User: The target is a pyridoxamine 5'-phosphate oxidase N-terminal domain-containing protein from a Chloroflexota bacterium.

Target sequence: MIKLTPEIQKYVNNALSDGFPMILCSVDEDNKPSLTYYGSTQVHRNDELAIWVRNPNSGTLNRIANNQNVALLYRNIPEHLGWQFHGRAIIVTDPEVALNIYNNSPKLERDRDPEMLGKALIIELDSVTGRNVEMKR

Starting nanobody, numbered sequentially: QVQLVESGGGLVQAGGSLRLSCAASGSTSSIRHMGWYRQAPGKQRDFLAVITRRGRALYADSVKGRFTISRDNAKNTAYLQMNSLKVEDTAVYYCAAISPDGRKFNYWGQGTQVTVSS

Computed backbone of the complex, before any changes:
């Protein structure tokens, strides 16, 4: 059962402004992992995260098209917080859903993609683990 | 502060066309996106279209091909050209705009009624 707590939602939604942008791991067809910072990582639902990927030609989007499995890492050393998220990433095709994810992204991220050229991802969470946290679907 | 005023609504026969306007006034230099929504009685407000400052437009599937959003930045005005109107397009149409400090549409017009008769 996945239900993100108010604490997790707060820190995830403020990760970029707090100086702790989250890292996404995606895997290519040769099982080679790639790590990428995404400052737009945000809570979408109690069991989902979302990302606005500013570059529509990003390698992340290509990898996800072939393998939806992703992990995300949040780490805030001063607050002694850390969470690993596992899930399946979906490239959003509904224009209204994509617009909402874009608009909920930090201003800094929207300023770097003012024409909304990027793509939205939704991550359906399968597990969340960390200090005194264990959630599984 | 930004104020939005819609105009151009009214009664139109099915198959006809109508052009809505949304004039923005006040602190308009920071408006990035302008959009159109509608709400029929007893229904939730529906997204129709959004346009960026440079003219990139996105449309809901239900109106794609029939409606065209445009804007004139010199006049701070957005337009919605509605063609091939159907009775189910009957609704109150709302203009919306977002400022750089907001995360969602921050400004809404009061709405203009569009009624499509058979």
């Amino acid at each position: 059962m996945i239900k993100l707590t108010p604490e997790i939602q707060k820190y995830v939604n403020n990760a970029l402004s707090d100086g702790f942008p989250m890292i996404l791991c995606s895997v290519d067809e040769d099982n080679k992992p790639s790590l990428t910072y995404y400052g737009s990582t945000q809570v979408h639902r109690n069991d989902e995260l979302a990302i606005w990927v500013r570059n529509p030609n990003s390698g992340t989007l290509n990898r996800i098209a072939n393998n939806q499995n992703v992990a995300l890492l949040y780490r805030n050393i001063p607050e002694h917080l850390g969470w690993q998220f596992h899930g399946r990433a979906i490239i959003v095709t509904d224009p209204e859903v994509a617009l909402n994810i874009y608009n909920n992204s930090p201003k800094l991220e929207r300023d770097r993609d003012p024409e909304m050229l990027g793509k939205a991802l939704i991550i359906e969470l399968d597990s969340v683990t960390g200090r005194n946290v264990e959630m599984k679907r | 502060q930004v104020q939005l005023v819609e105009s151009g609504g009214g009664l139109v026969q099915a198959g006809g066309s109508l052009r809505l306007s949304c004039a923005a006034s006040g602190s308009t230099s920071s408006i990035r996106h302008m959009g159109w929504y509608r709400q029929a009685p007893g229904k939730q407000r529906d997204f129709l279209a959004v346009i960026t400052r440079r003219g990139r437009a996105l449309y809901a599937d239900s109106v794609k091909g029939r409606f065209t959003i445009s804007r004139d930045n010199a006049k701070n005005t957005a337009y919605l050209q509605m063609n091939s109107l159907k009775v189910e397009d009957t609704a109150v149409y709302y203009c919306a705009a977002i400022s750089p400090d907001g995360r969602k549409f921050n400004y809404w017009g009061q709405g203009t009624q569009v009624t499509v008769s058979s």

Expert: Every structure and binding outcome here comes from prediction rather than measurement.

User: Does H33F, in the nanobody's CDR1, compromise predicted binding relative to the starting design?

Expert: No, it's a large predicted improvement. H33 rests against the target's Y102 and M116, and F33 keeps both while reaching L99. A nonpolar ring probably suits this hydrophobic patch better than polar histidine. The binder's L58 also picks up M116, and its D101 forms a salt bridge with the target's K107. This mutant becomes the reference, the design to beat.

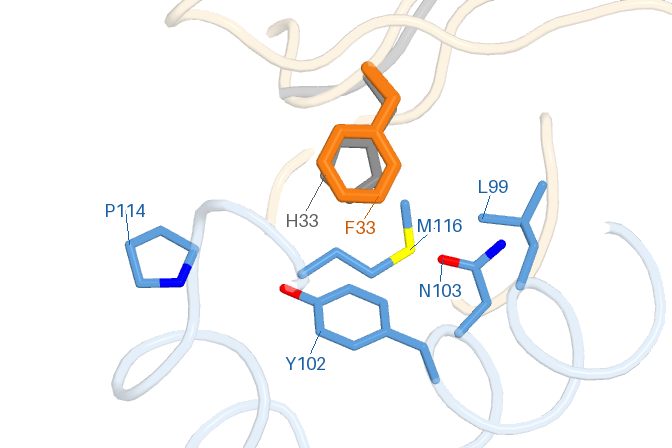
H33F beside target L99, Y102, N103, P114 and M116, with the old side chain gray, the new one orange and target residues blue. Only one of the repeated predictions is pictured each time, with dashes for its possible hydrogen bonds; the text follows the consensus of the predictions, so the two can differ.

User: Is the R56S mutant, changed in CDR2, predicted to bind more strongly?

Expert: No, it appears to bind far more weakly. R56 hydrogen-bonds to the backbone of the target's E115 and M116 and lies against L117. With serine, no reliable pose emerges, which suggests that arginine's long reach helps anchor the binder on this target loop. R56 stays.

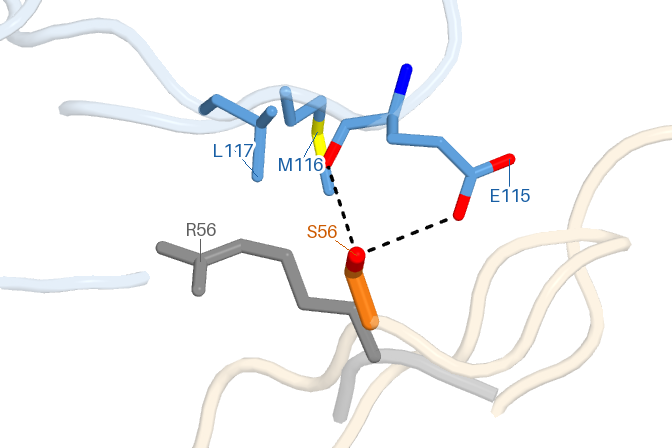
R56S with target E115, M116 and L117.

User: Does the I98W mutant, in CDR3, lose predicted affinity?

Expert: No, predicted affinity is about the same. I98 sits against the target's N103, and tryptophan extends that to Y102 and R110. Meanwhile the binder's R32 loses touch with R110, and its D101 stops packing against the target's K107, so gains and losses may cancel. The reference keeps I98.

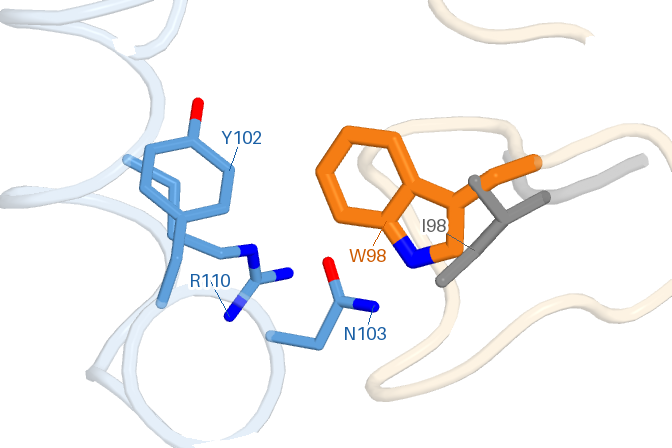
I98W with target Y102, N103 and R110.

User: Does V50I+T52N+R56W+I98L, spanning CDR2 and CDR3, compromise predicted binding?

Expert: Yes, severely, according to the model. In the reference, V50 touches the target's L99, T52 hydrogen-bonds to E115, R56 holds the neighboring backbone and I98 meets N103. The mutant has no dependable pose. Losing R56 is a plausible cause, but these swaps can't be separated, and none is kept.

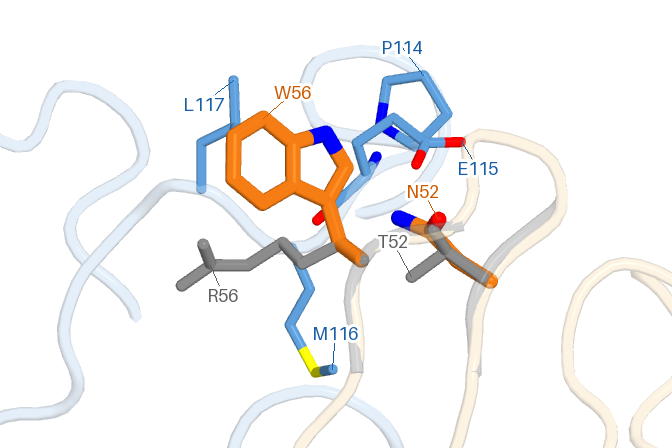
R56W and T52N, with the mutant laid onto the earlier pose, beside target P114, E115, M116 and L117.

User: Is the G102A mutant, in CDR3, predicted to bind more strongly?

Expert: Yes, it appears to. The contacts don't explain why: glycine's backbone hydrogen bond to the target's R110 disappears, alanine only grazes N103 and R110, and the binder's D101 loses its salt bridge to K107. A small methyl group may steady the CDR3 loop. This is the new reference.

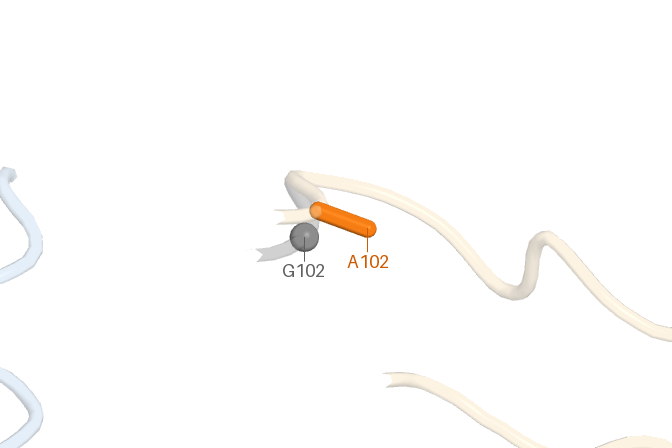
G102A, with no target residue close enough to be drawn.

User: Does M34Y+P100D, in CDR1 and CDR3, lose predicted affinity?

Expert: No, it gains predicted affinity. Binder position 34 has no stable target contact either way, position 100 keeps its backbone hydrogen bond to the target's R110, and the binder's D101 stops packing against K107. Aspartate's negative charge may suit the positive K107 and R110, but neither swap can be credited alone. Both enter the reference.

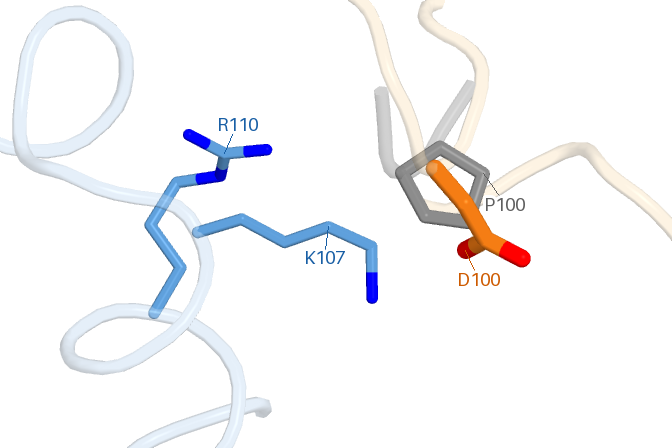
P100D with target K107 and R110.

User: Does R56Y+R103S, in CDR2 and CDR3, compromise binding in the model?

Expert: Yes, predicted binding is much worse. Y56 still lies against the target's L117 but lacks arginine's hydrogen bonds to the E115 and M116 backbone. The binder's R103 packs against the target's N103 and N104 and bonds to the N104 backbone, whereas serine hardly reaches them. Two separate holds seem to loosen, despite a new contact between binder L58 and target P95. The reference stands.

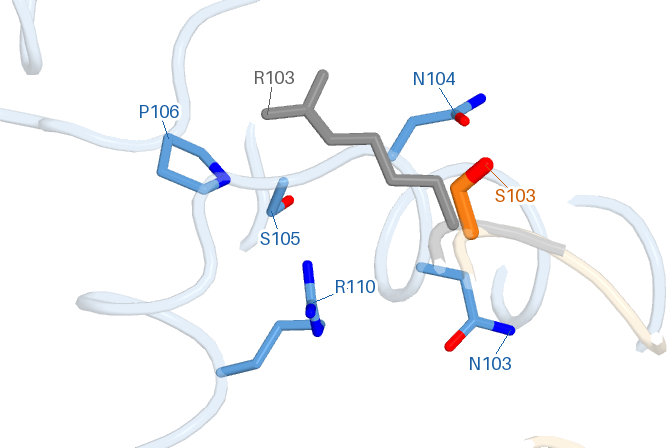
R103S with target N103, N104, S105, P106 and R110.

User: Is the A102G mutant, restoring the CDR3 glycine, predicted to bind more strongly?

Expert: No, it appears to bind more weakly. Alanine brushes the target's N103 and R110, glycine brushes only R110, and the binder's R103 no longer packs against N104. This fits the idea that glycine leaves the loop too flexible. A102 stays.

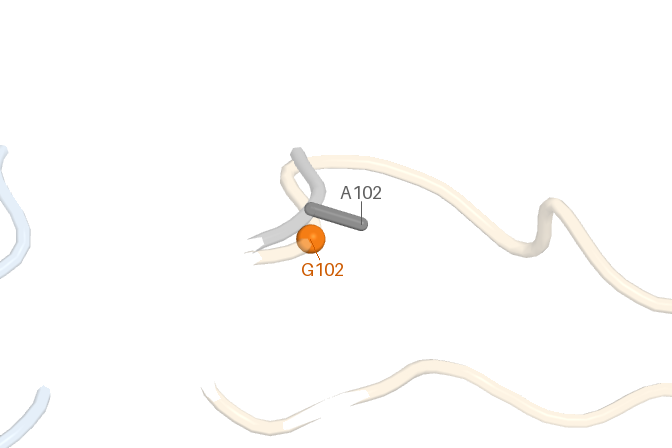
A102G, with no target residue close enough to be drawn.

User: Does the F105P mutant, in CDR3, lose predicted affinity?

Expert: Yes, the prediction is a loss. F105 rests on the target's L99, while proline makes no lasting contact. The binder's I98 picks up L99, but D100 loses its hydrogen bond to target R110, and R103 its packing against target N104. Proline probably reshapes the loop as well as removing a hydrophobic ring. The swap is dropped.

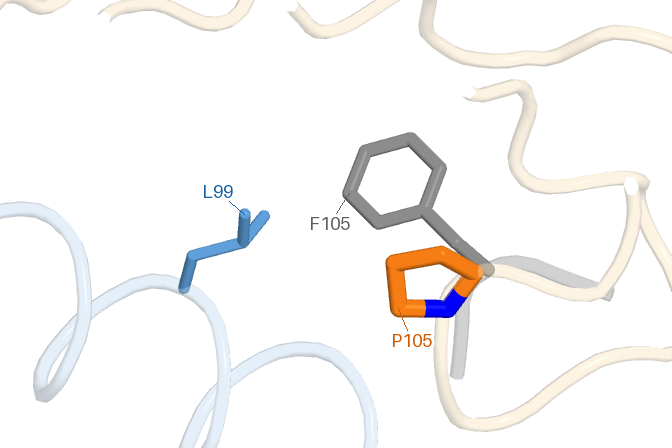
F105P with target L99.

User: Does R32L+T52P+R56Q+F105V, across all three CDRs, compromise predicted binding?

Expert: Yes, heavily, and the modelled pose changes. In the reference, R32 hydrogen-bonds to the target's N103, T52 and R56 hold the E115 loop, and F105 covers L99. Now L32 meets the target's N62 and A65, P52 meets A65, Q68 and I90, Q56 bonds to Q68 and R88, and V105 has no steady partner. The shift probably reflects losing several anchors together. Nothing carries forward.

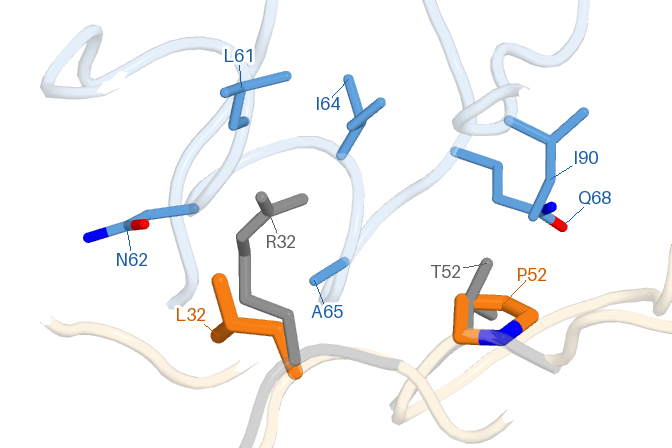
R32L and T52P, with the old binder laid onto the new pose, beside target L61, N62, I64, A65, Q68 and I90.

User: Is F33S+R54F, in CDR1 and CDR2, predicted to bind more strongly?

Expert: No, it appears weaker. Serine gives up F33's packing against the target's L99, Y102 and M116. F54 still lies against E115 but loses the backbone hydrogen bond that R54 makes there. The binder's T52 and R56 add packing on M116 and E115 respectively, apparently too little to compensate. The missing ring is a likely cause, though it isn't isolated. The reference is unchanged.

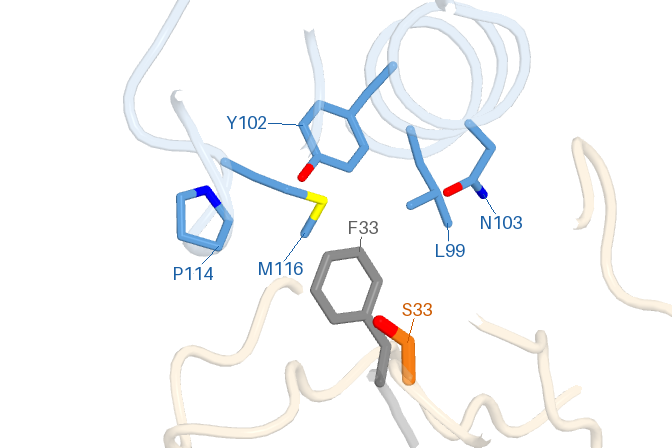
F33S with target L99, Y102, N103, P114 and M116.

User: Does the R56G mutant, in CDR2, lose predicted affinity?

Expert: Yes, affinity is predicted to fall. Glycine only skims the target's E115, without arginine's hydrogen bonds or its contact with L117. That again points to a need for the arginine side chain, though the contacts don't explain why glycine costs less than serine does in the earlier reference. R56 stays.

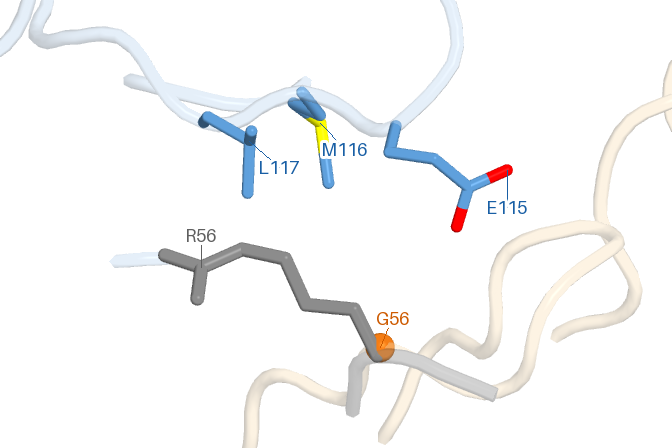
R56G with target E115, M116 and L117.

User: Does R54K+L58I+R103K+F105W, in CDR2 and CDR3, compromise predicted binding?

Expert: No, it's a predicted improvement. K54 keeps the backbone hydrogen bond and packing with the target's E115. I58 only brushes P95 and M116, where leucine packs against M116, but the binder's V50 now reaches M116. K103 still lies along the target's N103 and N104, losing the hydrogen bond but also arginine's close approach to the like-charged R110. W105 covers L99 with a larger ring. Less repulsion or better hydrophobic cover could be responsible, but no swap is isolated. All four join the reference.

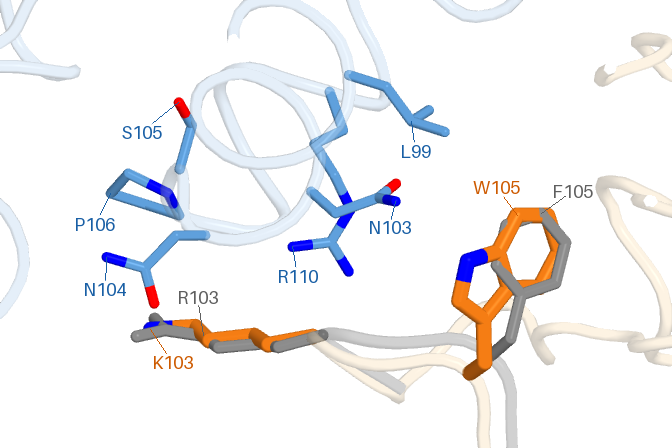
R103K and F105W with target L99, N103, N104, S105, P106 and R110.

User: Is F33D+I58L+I98V+D100E, across all three CDRs, predicted to bind more strongly?

Expert: No, it appears far weaker. D33 scarcely touches the target's M116 and leaves L99 and Y102, while the shorter V98 loses N103. L58 just grazes P95, and E100 keeps the backbone bond to R110. The binder's R32, F47 and K103 lose packing too. Placing a charge at the hydrophobic patch is probably costly, though the other swaps may contribute. None is kept.

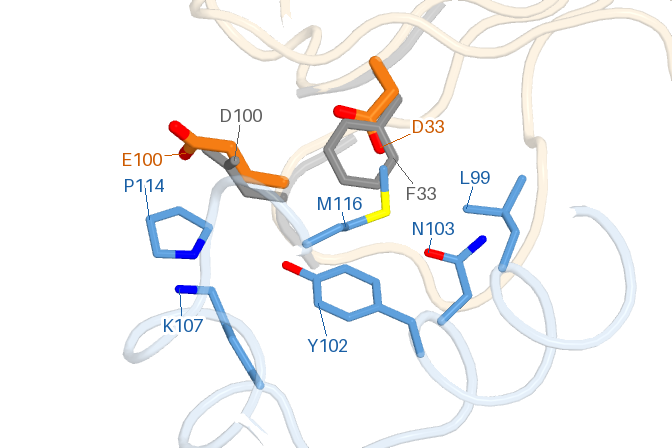
F33D and D100E with target L99, Y102, N103, K107, P114 and M116.

User: Does D100P+D101G, in CDR3, lose predicted affinity?

Expert: Yes, some predicted affinity is lost. Proline retains the backbone hydrogen bond to the target's R110. D101 packs against the target's K107 in the current reference, whereas glycine only brushes K107 and R110. Removing both negative charges near these positive residues may be the cost, as may a change in loop shape. Both aspartates stay.

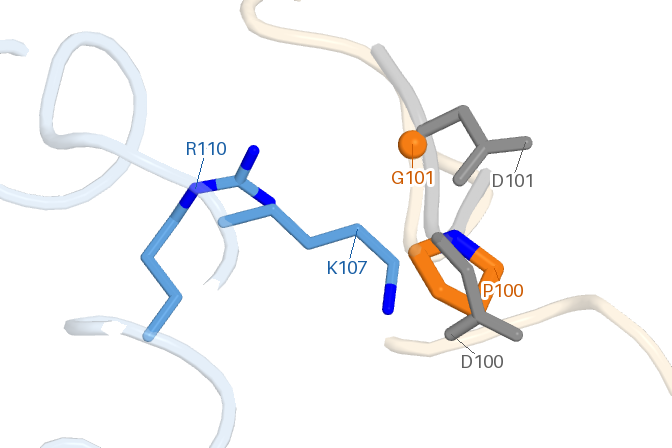
D100P and D101G with target K107 and R110.

User: Does A102L, in CDR3, compromise predicted binding?

Expert: Yes, by a large predicted margin. Alanine grazes the target's N103 and R110, and leucine grazes only R110. Farther away, the binder's framework F47 loses target L99, and its V50 loses M116. The bulkier side chain may disturb the loop and shift how the binder sits. A102 stays.

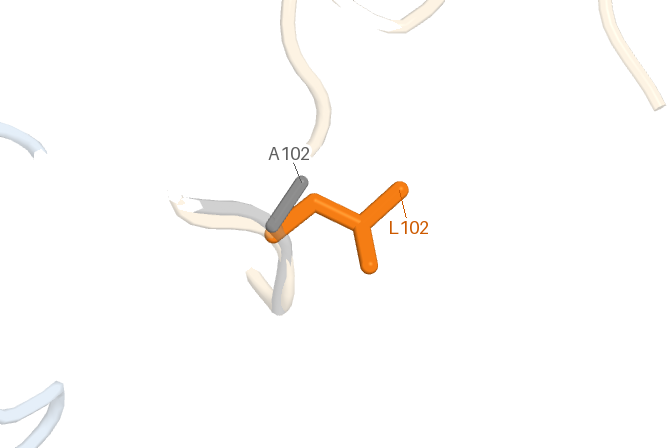
A102L, with no target residue close enough to be drawn.

User: Is the R32Q mutant, in CDR1, predicted to bind more strongly?

Expert: No, it appears to bind more weakly. R32 hydrogen-bonds to the target's N103 and packs against R110 despite their like charges. Glutamine bonds instead to Y102 and the P114 backbone, while the binder's F47 loses L99 and its K103 loses the target's N103 and N104. Arginine's contacts seem to outweigh the repulsion, so R32 stays.

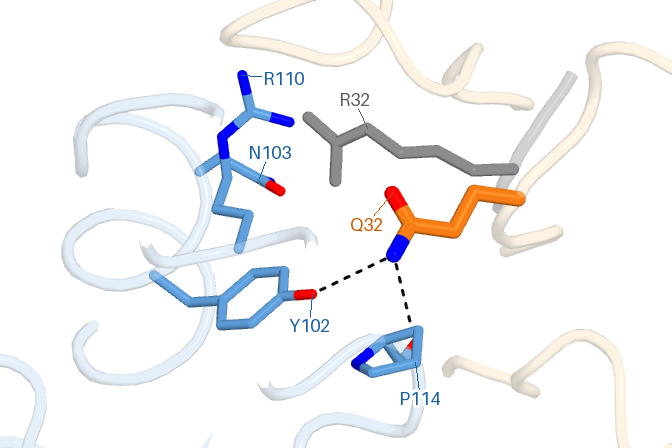
R32Q with target Y102, N103, R110 and P114.

User: Which design is best overall, and what does this target want from a binder?

Expert: The best carries H33F+M34Y+R54K+L58I+P100D+G102A+R103K+F105W. It is predicted to bind far better than the start, with a confidently modelled interface.

Final sequence: QVQLVESGGGLVQAGGSLRLSCAASGSTSSIRFYGWYRQAPGKQRDFLAVITRKGRAIYADSVKGRFTISRDNAKNTAYLQMNSLKVEDTAVYYCAAISDDAKKWNYWGQGTQVTVSS

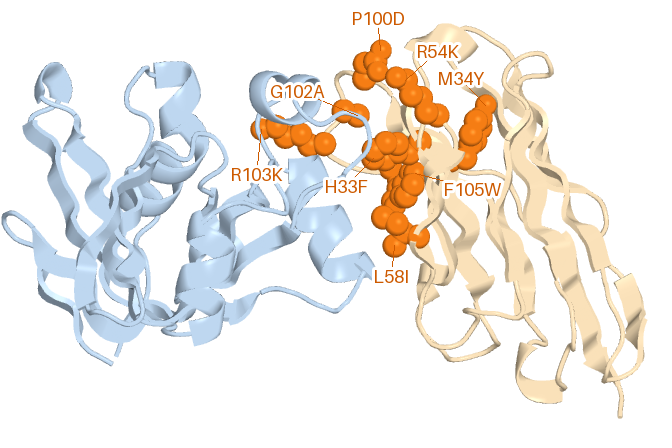
The whole final complex, with the target pale blue, the binder pale orange and side chains that differ from the start as orange spheres.

The predictions favor nonpolar cover for the target's L99, Y102 and M116. The binder's F33 is the clearest contributor, joined by V50, an aromatic ring at 105, and framework F47, which also meets the target's P95 and E96.

At the target's E115 to L117 loop, they favor arginine at binder position 56, supported by T52's hydrogen bond and a backbone bond from lysine or arginine at 54. Every mutant replacing R56 fares worse.

Along the target's N103 and N104, they favor the binder's R32, a long basic side chain at 103, and I98, where tryptophan brings no net gain. Aspartates at binder positions 100 and 101 appear to suit the target's K107 and R110, though neither is tested alone. Binder position 102 does best with alanine, ahead of glycine and leucine.

The predictions argue against small polar or charged residues at binder position 33, proline at 105, bulk at 102, and replacing several anchors at once.